User: The target is a bacterial superoxide dismutase.

Target sequence: MHQLPQLPYELDVLEPYIDAKTMEIHHGKHHAAYVDKLNSALQKHAELQAKPLAELLTAMEDVPEDIRTAVRNNGGGHFNHSLFWRVMKKAGGGEPRGELLEAIRSAFGPFSEFKSRFSRAGLELFGSGWTWLCWRDGELGIQTTPNQDNPLMNGAGEPILGLDVWEHAYYLQYQNRRAEYMEAWWNVVNWAEVGDNLAAAKKAGAHPGLH

Starting binder: VSARRRRLLRLVDRAQGRVFDADHAVMAEAHDDGSVTGETRQAIGRAFARIFAALYEIEDLLR

Co-folded model of the target and the binder:
Amino acid sequence: MHQLPQLPYELDVLEPYIDAKTMEIHHGKHHAAYVDKLNSALQKHAELQAKPLAELLTAMEDVPEDIRTAVRNNGGGHFNHSLFWRVMKKAGGGEPRGELLEAIRSAFGPFSEFKSRFSRAGLELFGSGWTWLCWRDGELGIQTTPNQDNPLMNGAGEPILGLDVWEHAYYLQYQNRRAEYMEAWWNVVNWAEVGDNLAAAKKAGAHPGLH
Amino acid sequence: VSARRRRLLRLVDRAQGRVFDADHAVMAEAHDDGSVTGETRQAIGRAFARIFAALYEIEDLLR
């Protein structure tokens, strides 16, 4: 059975950048629904339900056709949000350090250029989806995916940072102002966790990352 | 909280679940339909967010 992870912080910790009501709903309603619906889809498939989430999503073609859409949407939602909570923190933001900063510089140049490219990718993604920083073949890259798709499903690398740009992620506080949401979000990024994700991605080699 | 109040909250919870399903189905179909513009997909997403906000408001009033 897949489980809704506890938030690593209290509901109001990301204020004023992401309000407590949004966090309560986004985690307690939306993420919880993805977990519940994923478990329901896997109910008749004990061997698939026993798989680590990342392994399940990496091999979507092995998921029975009659549940594939449900597993894609709800397994994707579960994975994406599980990563999302961990890469934010109280008093986050600033700049990454060490190997993560060097990898960013190698791929994008100055950190400010990376931020600009990442933000532009999220703004240019019309509709619901996610913006990713991914590790693939020795290099970082920026990607976007629609709805609850993620890079594991497409063999496009290991996501180490993700930003939810579904309207539900920001509408209560920011309404139609996605750009303001994204600007605020940079203040809560947990760069230490992103660095740990990069280290894990490098260790995993050819396989996508963790749960 | 009374038994009646808990029953009302369950009805609201079911409505939230149905809107969740509709939101995801509509967004997937709109993404796959080449005639639906990106602006339209984003406007649909905002409309669903508004419906959720209204349902959470009803839930809060019943607590």

Expert: All structures and binding effects here are computed, not measured in experiments.

User: The first round changes the binder with Q42H and E59D. Q42 rests against target F126, and E59 forms a salt bridge with target K29. What happens?

Expert: Predicted affinity is lower. Both contacts survive, but binder R46 stops touching target E167, which may contribute. The starting design remains the running best.

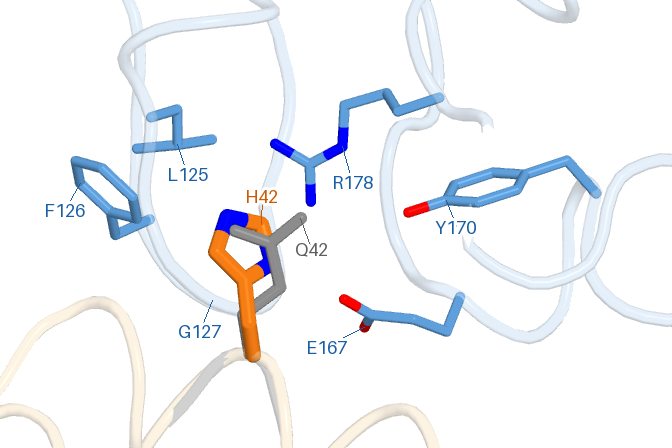
Q42H near target F126 and E167, with the old side chain gray, the new one orange and target residues blue. Here and below, any dashes link polar atoms that lie close in one sampled model; the discussion ignores those that don't recur across predictions.

User: What about R50E and F52I? They replace residues lying against target Y171 and H30, respectively.

Expert: That is a large predicted loss, with no reliable bound arrangement. Reversing the charge or removing the ring could be responsible.

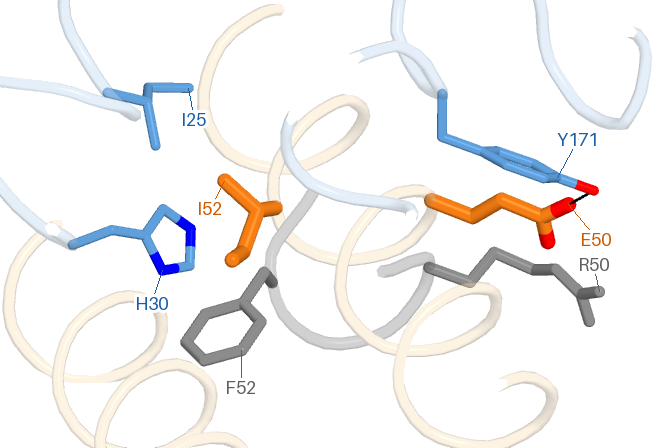
R50E and F52I near target Y171 and H30.

User: And F20Y with D60L? F20 nestles among target H30, A33, Y34 and K37, while D60 pairs with target K21.

Expert: They are expected to reduce affinity. Y20 hydrogen-bonds to target N74 but leaves H30, and L60 cannot form the salt bridge. Either could matter.

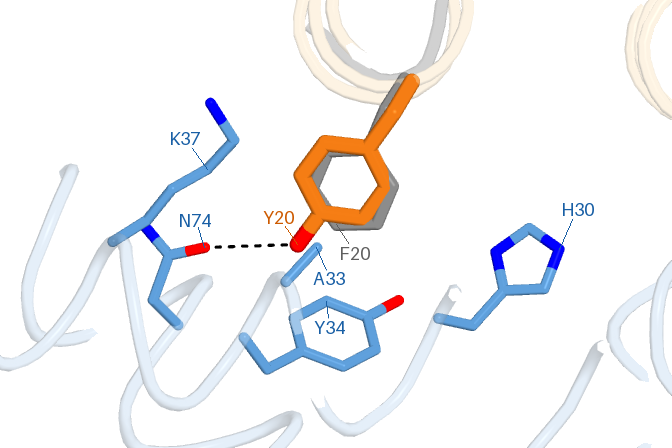
F20Y among target H30, A33, Y34, K37 and N74.

User: Next come Y56N and D60Y. Y56 lies against target I25 and K29, and D60 bridges to target K21.

Expert: Predicted affinity is much lower. N56 retains only I25, and Y60 just grazes K21. Binder D13 and Q16 also lose K29, and F20 loses target H30, suggesting that the disturbance spreads to the first helix.

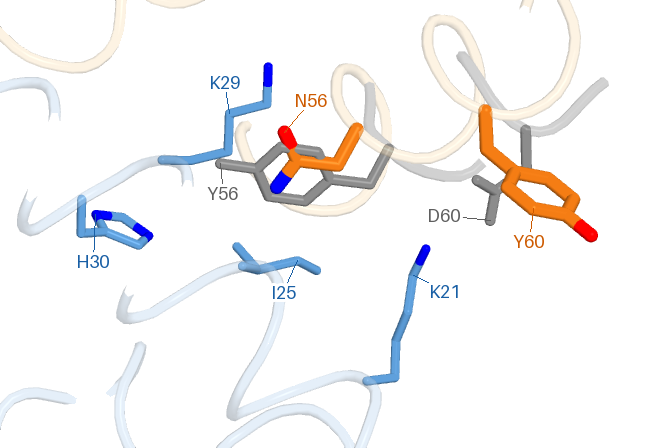
Y56N and D60Y near target K21, I25 and K29.

User: How do Q16E and A28R fare? Q16 hydrogen-bonds to target K29, and A28 only brushes target N147.

Expert: They bring a predicted gain and join the running best. E16 forms a salt bridge with K29. R28 reaches N147 and pairs with target D149, despite the positive target R72 nearby. Either new charge pair may outweigh binder F20 slipping off target H30.

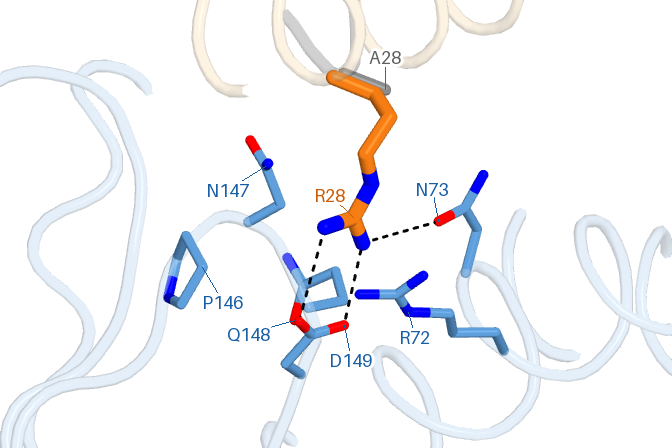
A28R near target R72, N147 and D149.

User: Now take H24Y and D60N. H24 hydrogen-bonds to target Y34 and touches target W166, while D60 pairs with target K21.

Expert: The pair is predicted to diminish binding sharply. Y24 leaves Y34 for target N73, N147 and Q148, keeping W166. N60 has no lasting contact, and binder Y56 loses a hydrogen bond to target H30. The new contacts apparently cannot replace those lost.

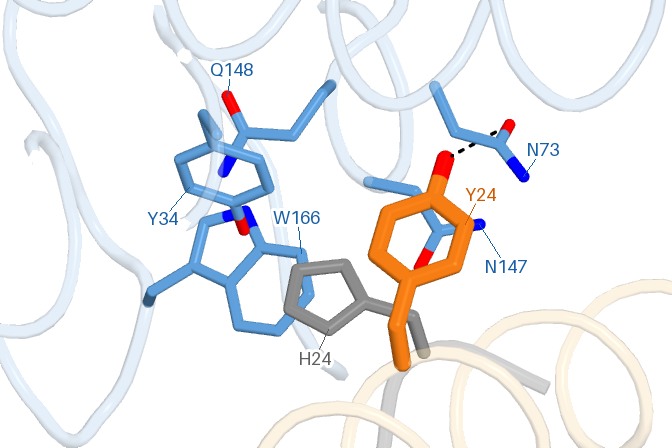
H24Y near target Y34, N73, N147, Q148 and W166.

User: What of D23S and Y56F? D23 skims target W166, and Y56 touches target I25 and hydrogen-bonds to target H30.

Expert: The result is a predicted loss. S23 makes no stable contact. F56 touches I25 and target K29 but lacks the hydroxyl for H30, a plausible cause. Binder D13 also loses its bridge to K29.

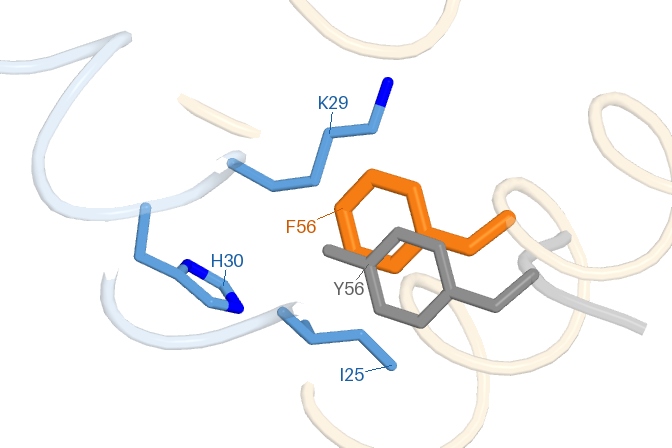
Y56F beside target I25, K29 and H30.

User: Then there are E16K and Y56G. E16 pairs with target K29, and Y56 meets target I25 and H30.

Expert: These are expected to reduce affinity greatly, and no dependable complex emerges. Lysine would probably repel K29, while glycine removes the ring and tends to destabilize helices.

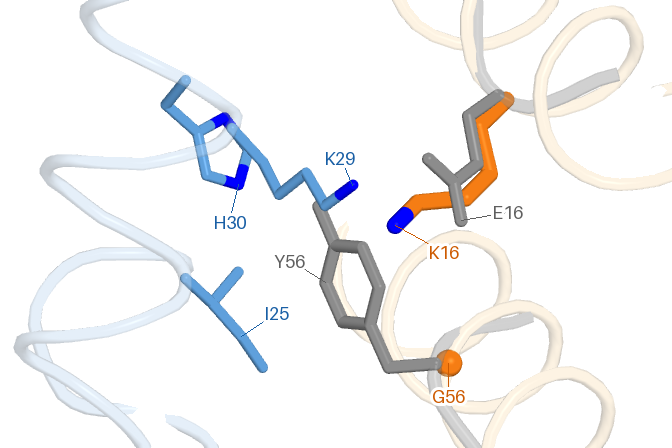
E16K and Y56G near target I25, K29 and H30.

User: How about H24N and M27Q? H24 contacts target Y34 and W166, and M27 sits against target G127.

Expert: Together they are predicted to boost binding, and both enter the running best. N24 gives up W166 but keeps the hydrogen bond to Y34, and Q27 adds one to target S128. Binder R28 shifts from target N147 toward R72. Amides may suit these polar partners, though neither change can be credited alone.

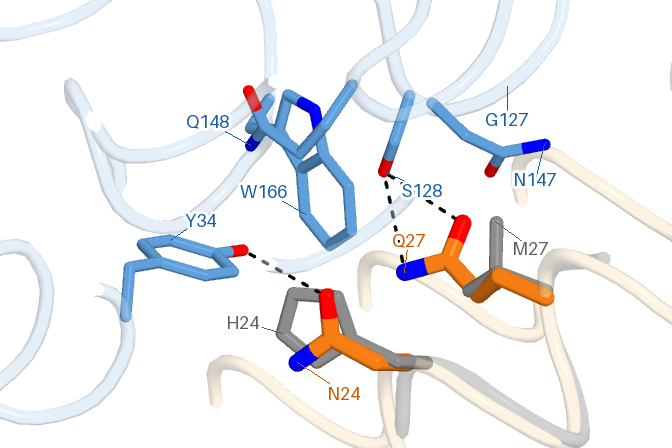
H24N and M27Q near target Y34, G127, S128 and W166.

User: What do H31Y and D32E do? H31 leans on target P146, and D32 has no lasting target contact.

Expert: Predicted affinity is about the same, so neither is kept. Y31 still covers P146, as rings often do with proline, and E32 scarcely reaches target R72.

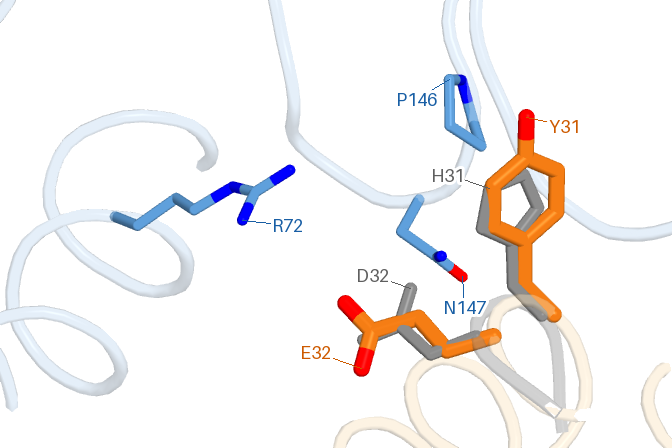
H31Y and D32E near target P146 and R72.

User: Consider R28E and G38A. R28 pairs with target D149, hydrogen-bonds to target N73 and touches target R72. G38 grazes target F126 and G127.

Expert: There is a large predicted loss. E28 forms a salt bridge with R72 but gives up D149 and N73, and A38 meets F126. Placing an acid near D149 may cost more than pairing with R72 returns.

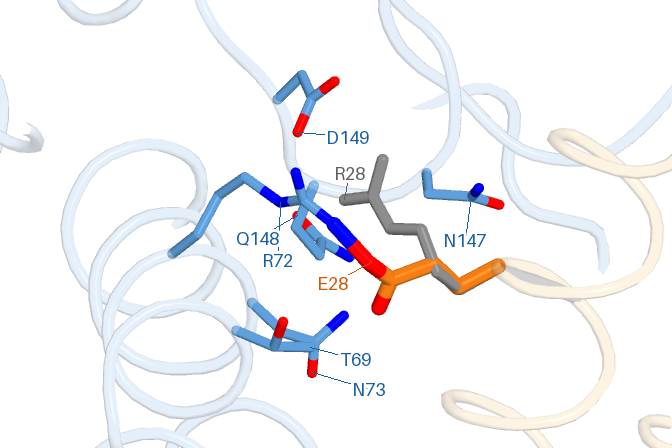
R28E near target R72, N73 and D149.

User: And R28L with H31F? R28 engages target R72, N73 and D149, and H31 touches target P146.

Expert: Predicted affinity is lower, although binder N24 and Q27 gain hydrogen bonds. F31 keeps P146, while L28 keeps only R72. Since tyrosine seems tolerated at 31, losing the arginine is the likelier cause.

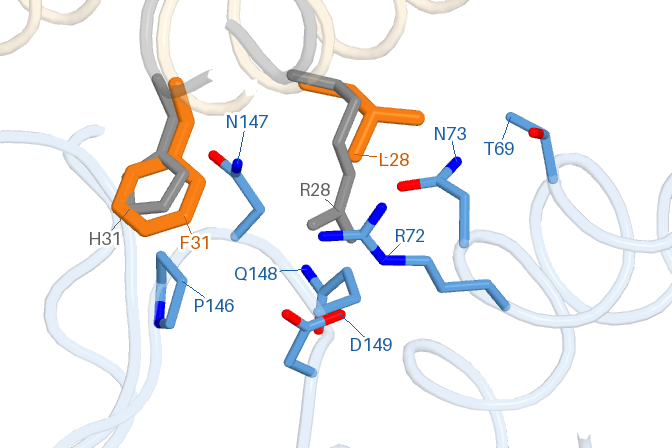
R28L and H31F near target R72, N73, P146 and D149.

User: Now H31Y comes with S35E. H31 rests on target P146, and S35, in the loop, has no stable target contact.

Expert: Predicted binding is essentially unchanged, and the running best stands. Y31 retains P146, and E35 finds no partner.

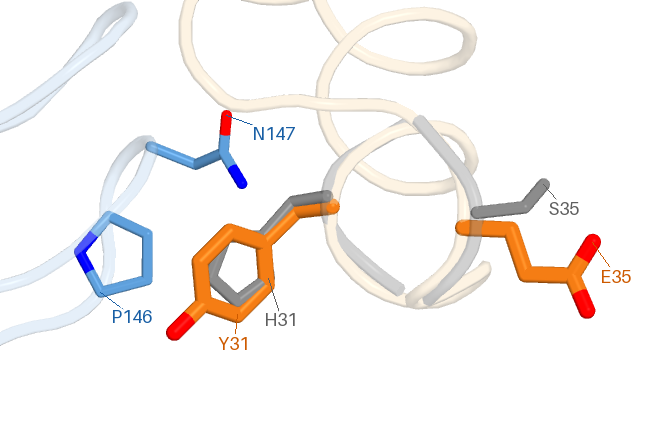
H31Y and S35E with target P146 and N147.

User: What follows from D21N and R41L? D21 forms a salt bridge with target K37, and R41 brushes target F126 and G127.

Expert: They are predicted to diminish binding substantially. N21 holds K37 by a hydrogen bond, and L41 settles against G127. Elsewhere, binder Y56 loses its bond to target H30 while other contacts form. The contacts do not clearly explain so large a drop.

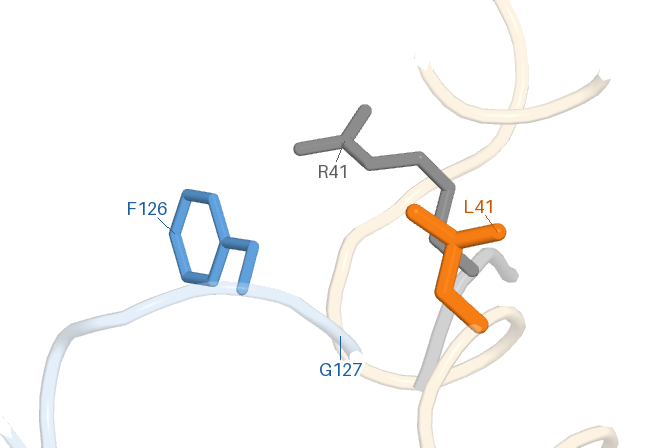
R41L beside target F126 and G127.

User: What about R28E with Y56D? R28 meets target R72, N73 and D149, and Y56 meets target I25 and H30.

Expert: Predicted affinity is far lower. E28 bonds to R72 and target N147, abandoning N73 and D149. D56 loses H30 and pairs with target K21, but lies near the negative target E24. Binder Q27 also loses target S128. Again, new salt bridges seem poor substitutes for the original contacts.

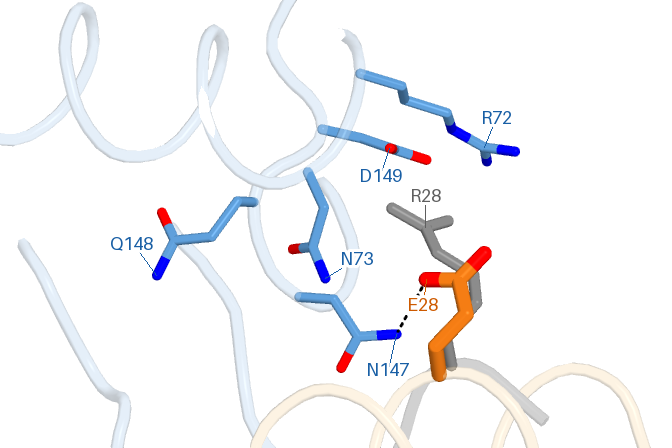
R28E near target R72, N73, N147 and D149.

User: And D21G with E59S? D21 and E59 form salt bridges with target K37 and K29, respectively.

Expert: No real change in affinity is predicted, so they are not kept. Both bridges vanish, suggesting that neither is essential. That casts more suspicion on R41L and Q42H in their earlier rounds, without proving either responsible.

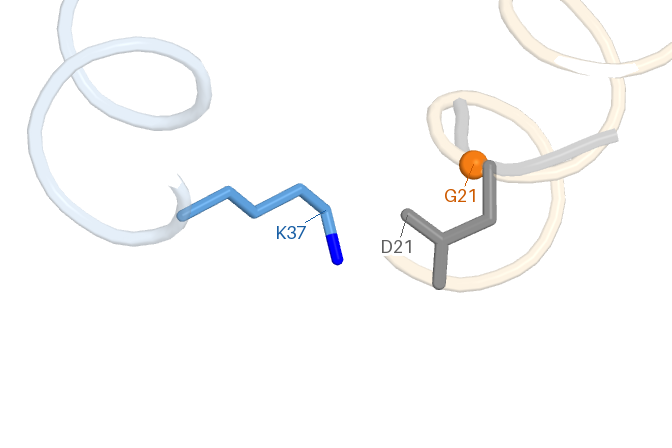
D21G near target K37.

User: Which design is best overall, and what does this target want?

Expert: The best carries Q16E, H24N, M27Q and A28R, and its predicted affinity is much higher than the starting design's.

Final binder: VSARRRRLLRLVDRAEGRVFDADNAVQREAHDDGSVTGETRQAIGRAFARIFAALYEIEDLLR

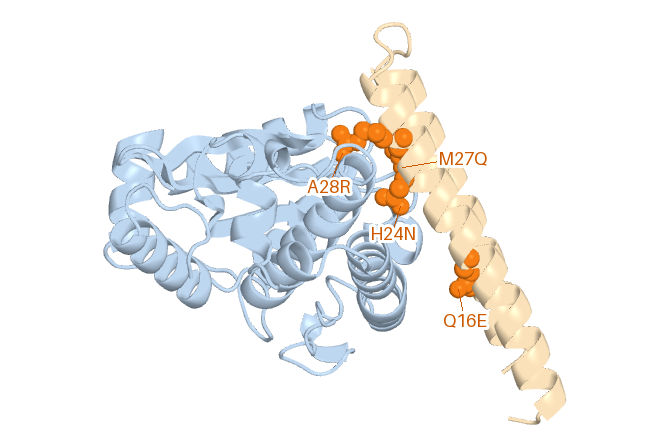
The whole final complex, with the target pale blue, the binder pale orange and side chains that differ from the start as orange spheres.

Because changes come in pairs, individual preferences are inferences. On the binder's first helix, the predictions favor an acid at 16 for target K29, a compact hydrogen-bonding residue at 24 for target Y34, an amide at 27 for target S128, and arginine at 28 for target D149 and N73.

They also favor keeping binder F20 against target A33, Y34 and K37, binder R50 and F52 against target Y171 and H30, binder Y56 against target I25 and H30, and binder D60 paired with target K21. Positions 31, 32 and 35 appear tolerant, and the bridges from 21 and 59 look dispensable.

The predictions disfavor lysine at 16, tyrosine at 24, an acid or leucine at 28, leucine at 41, and every tested replacement at 56 and 60.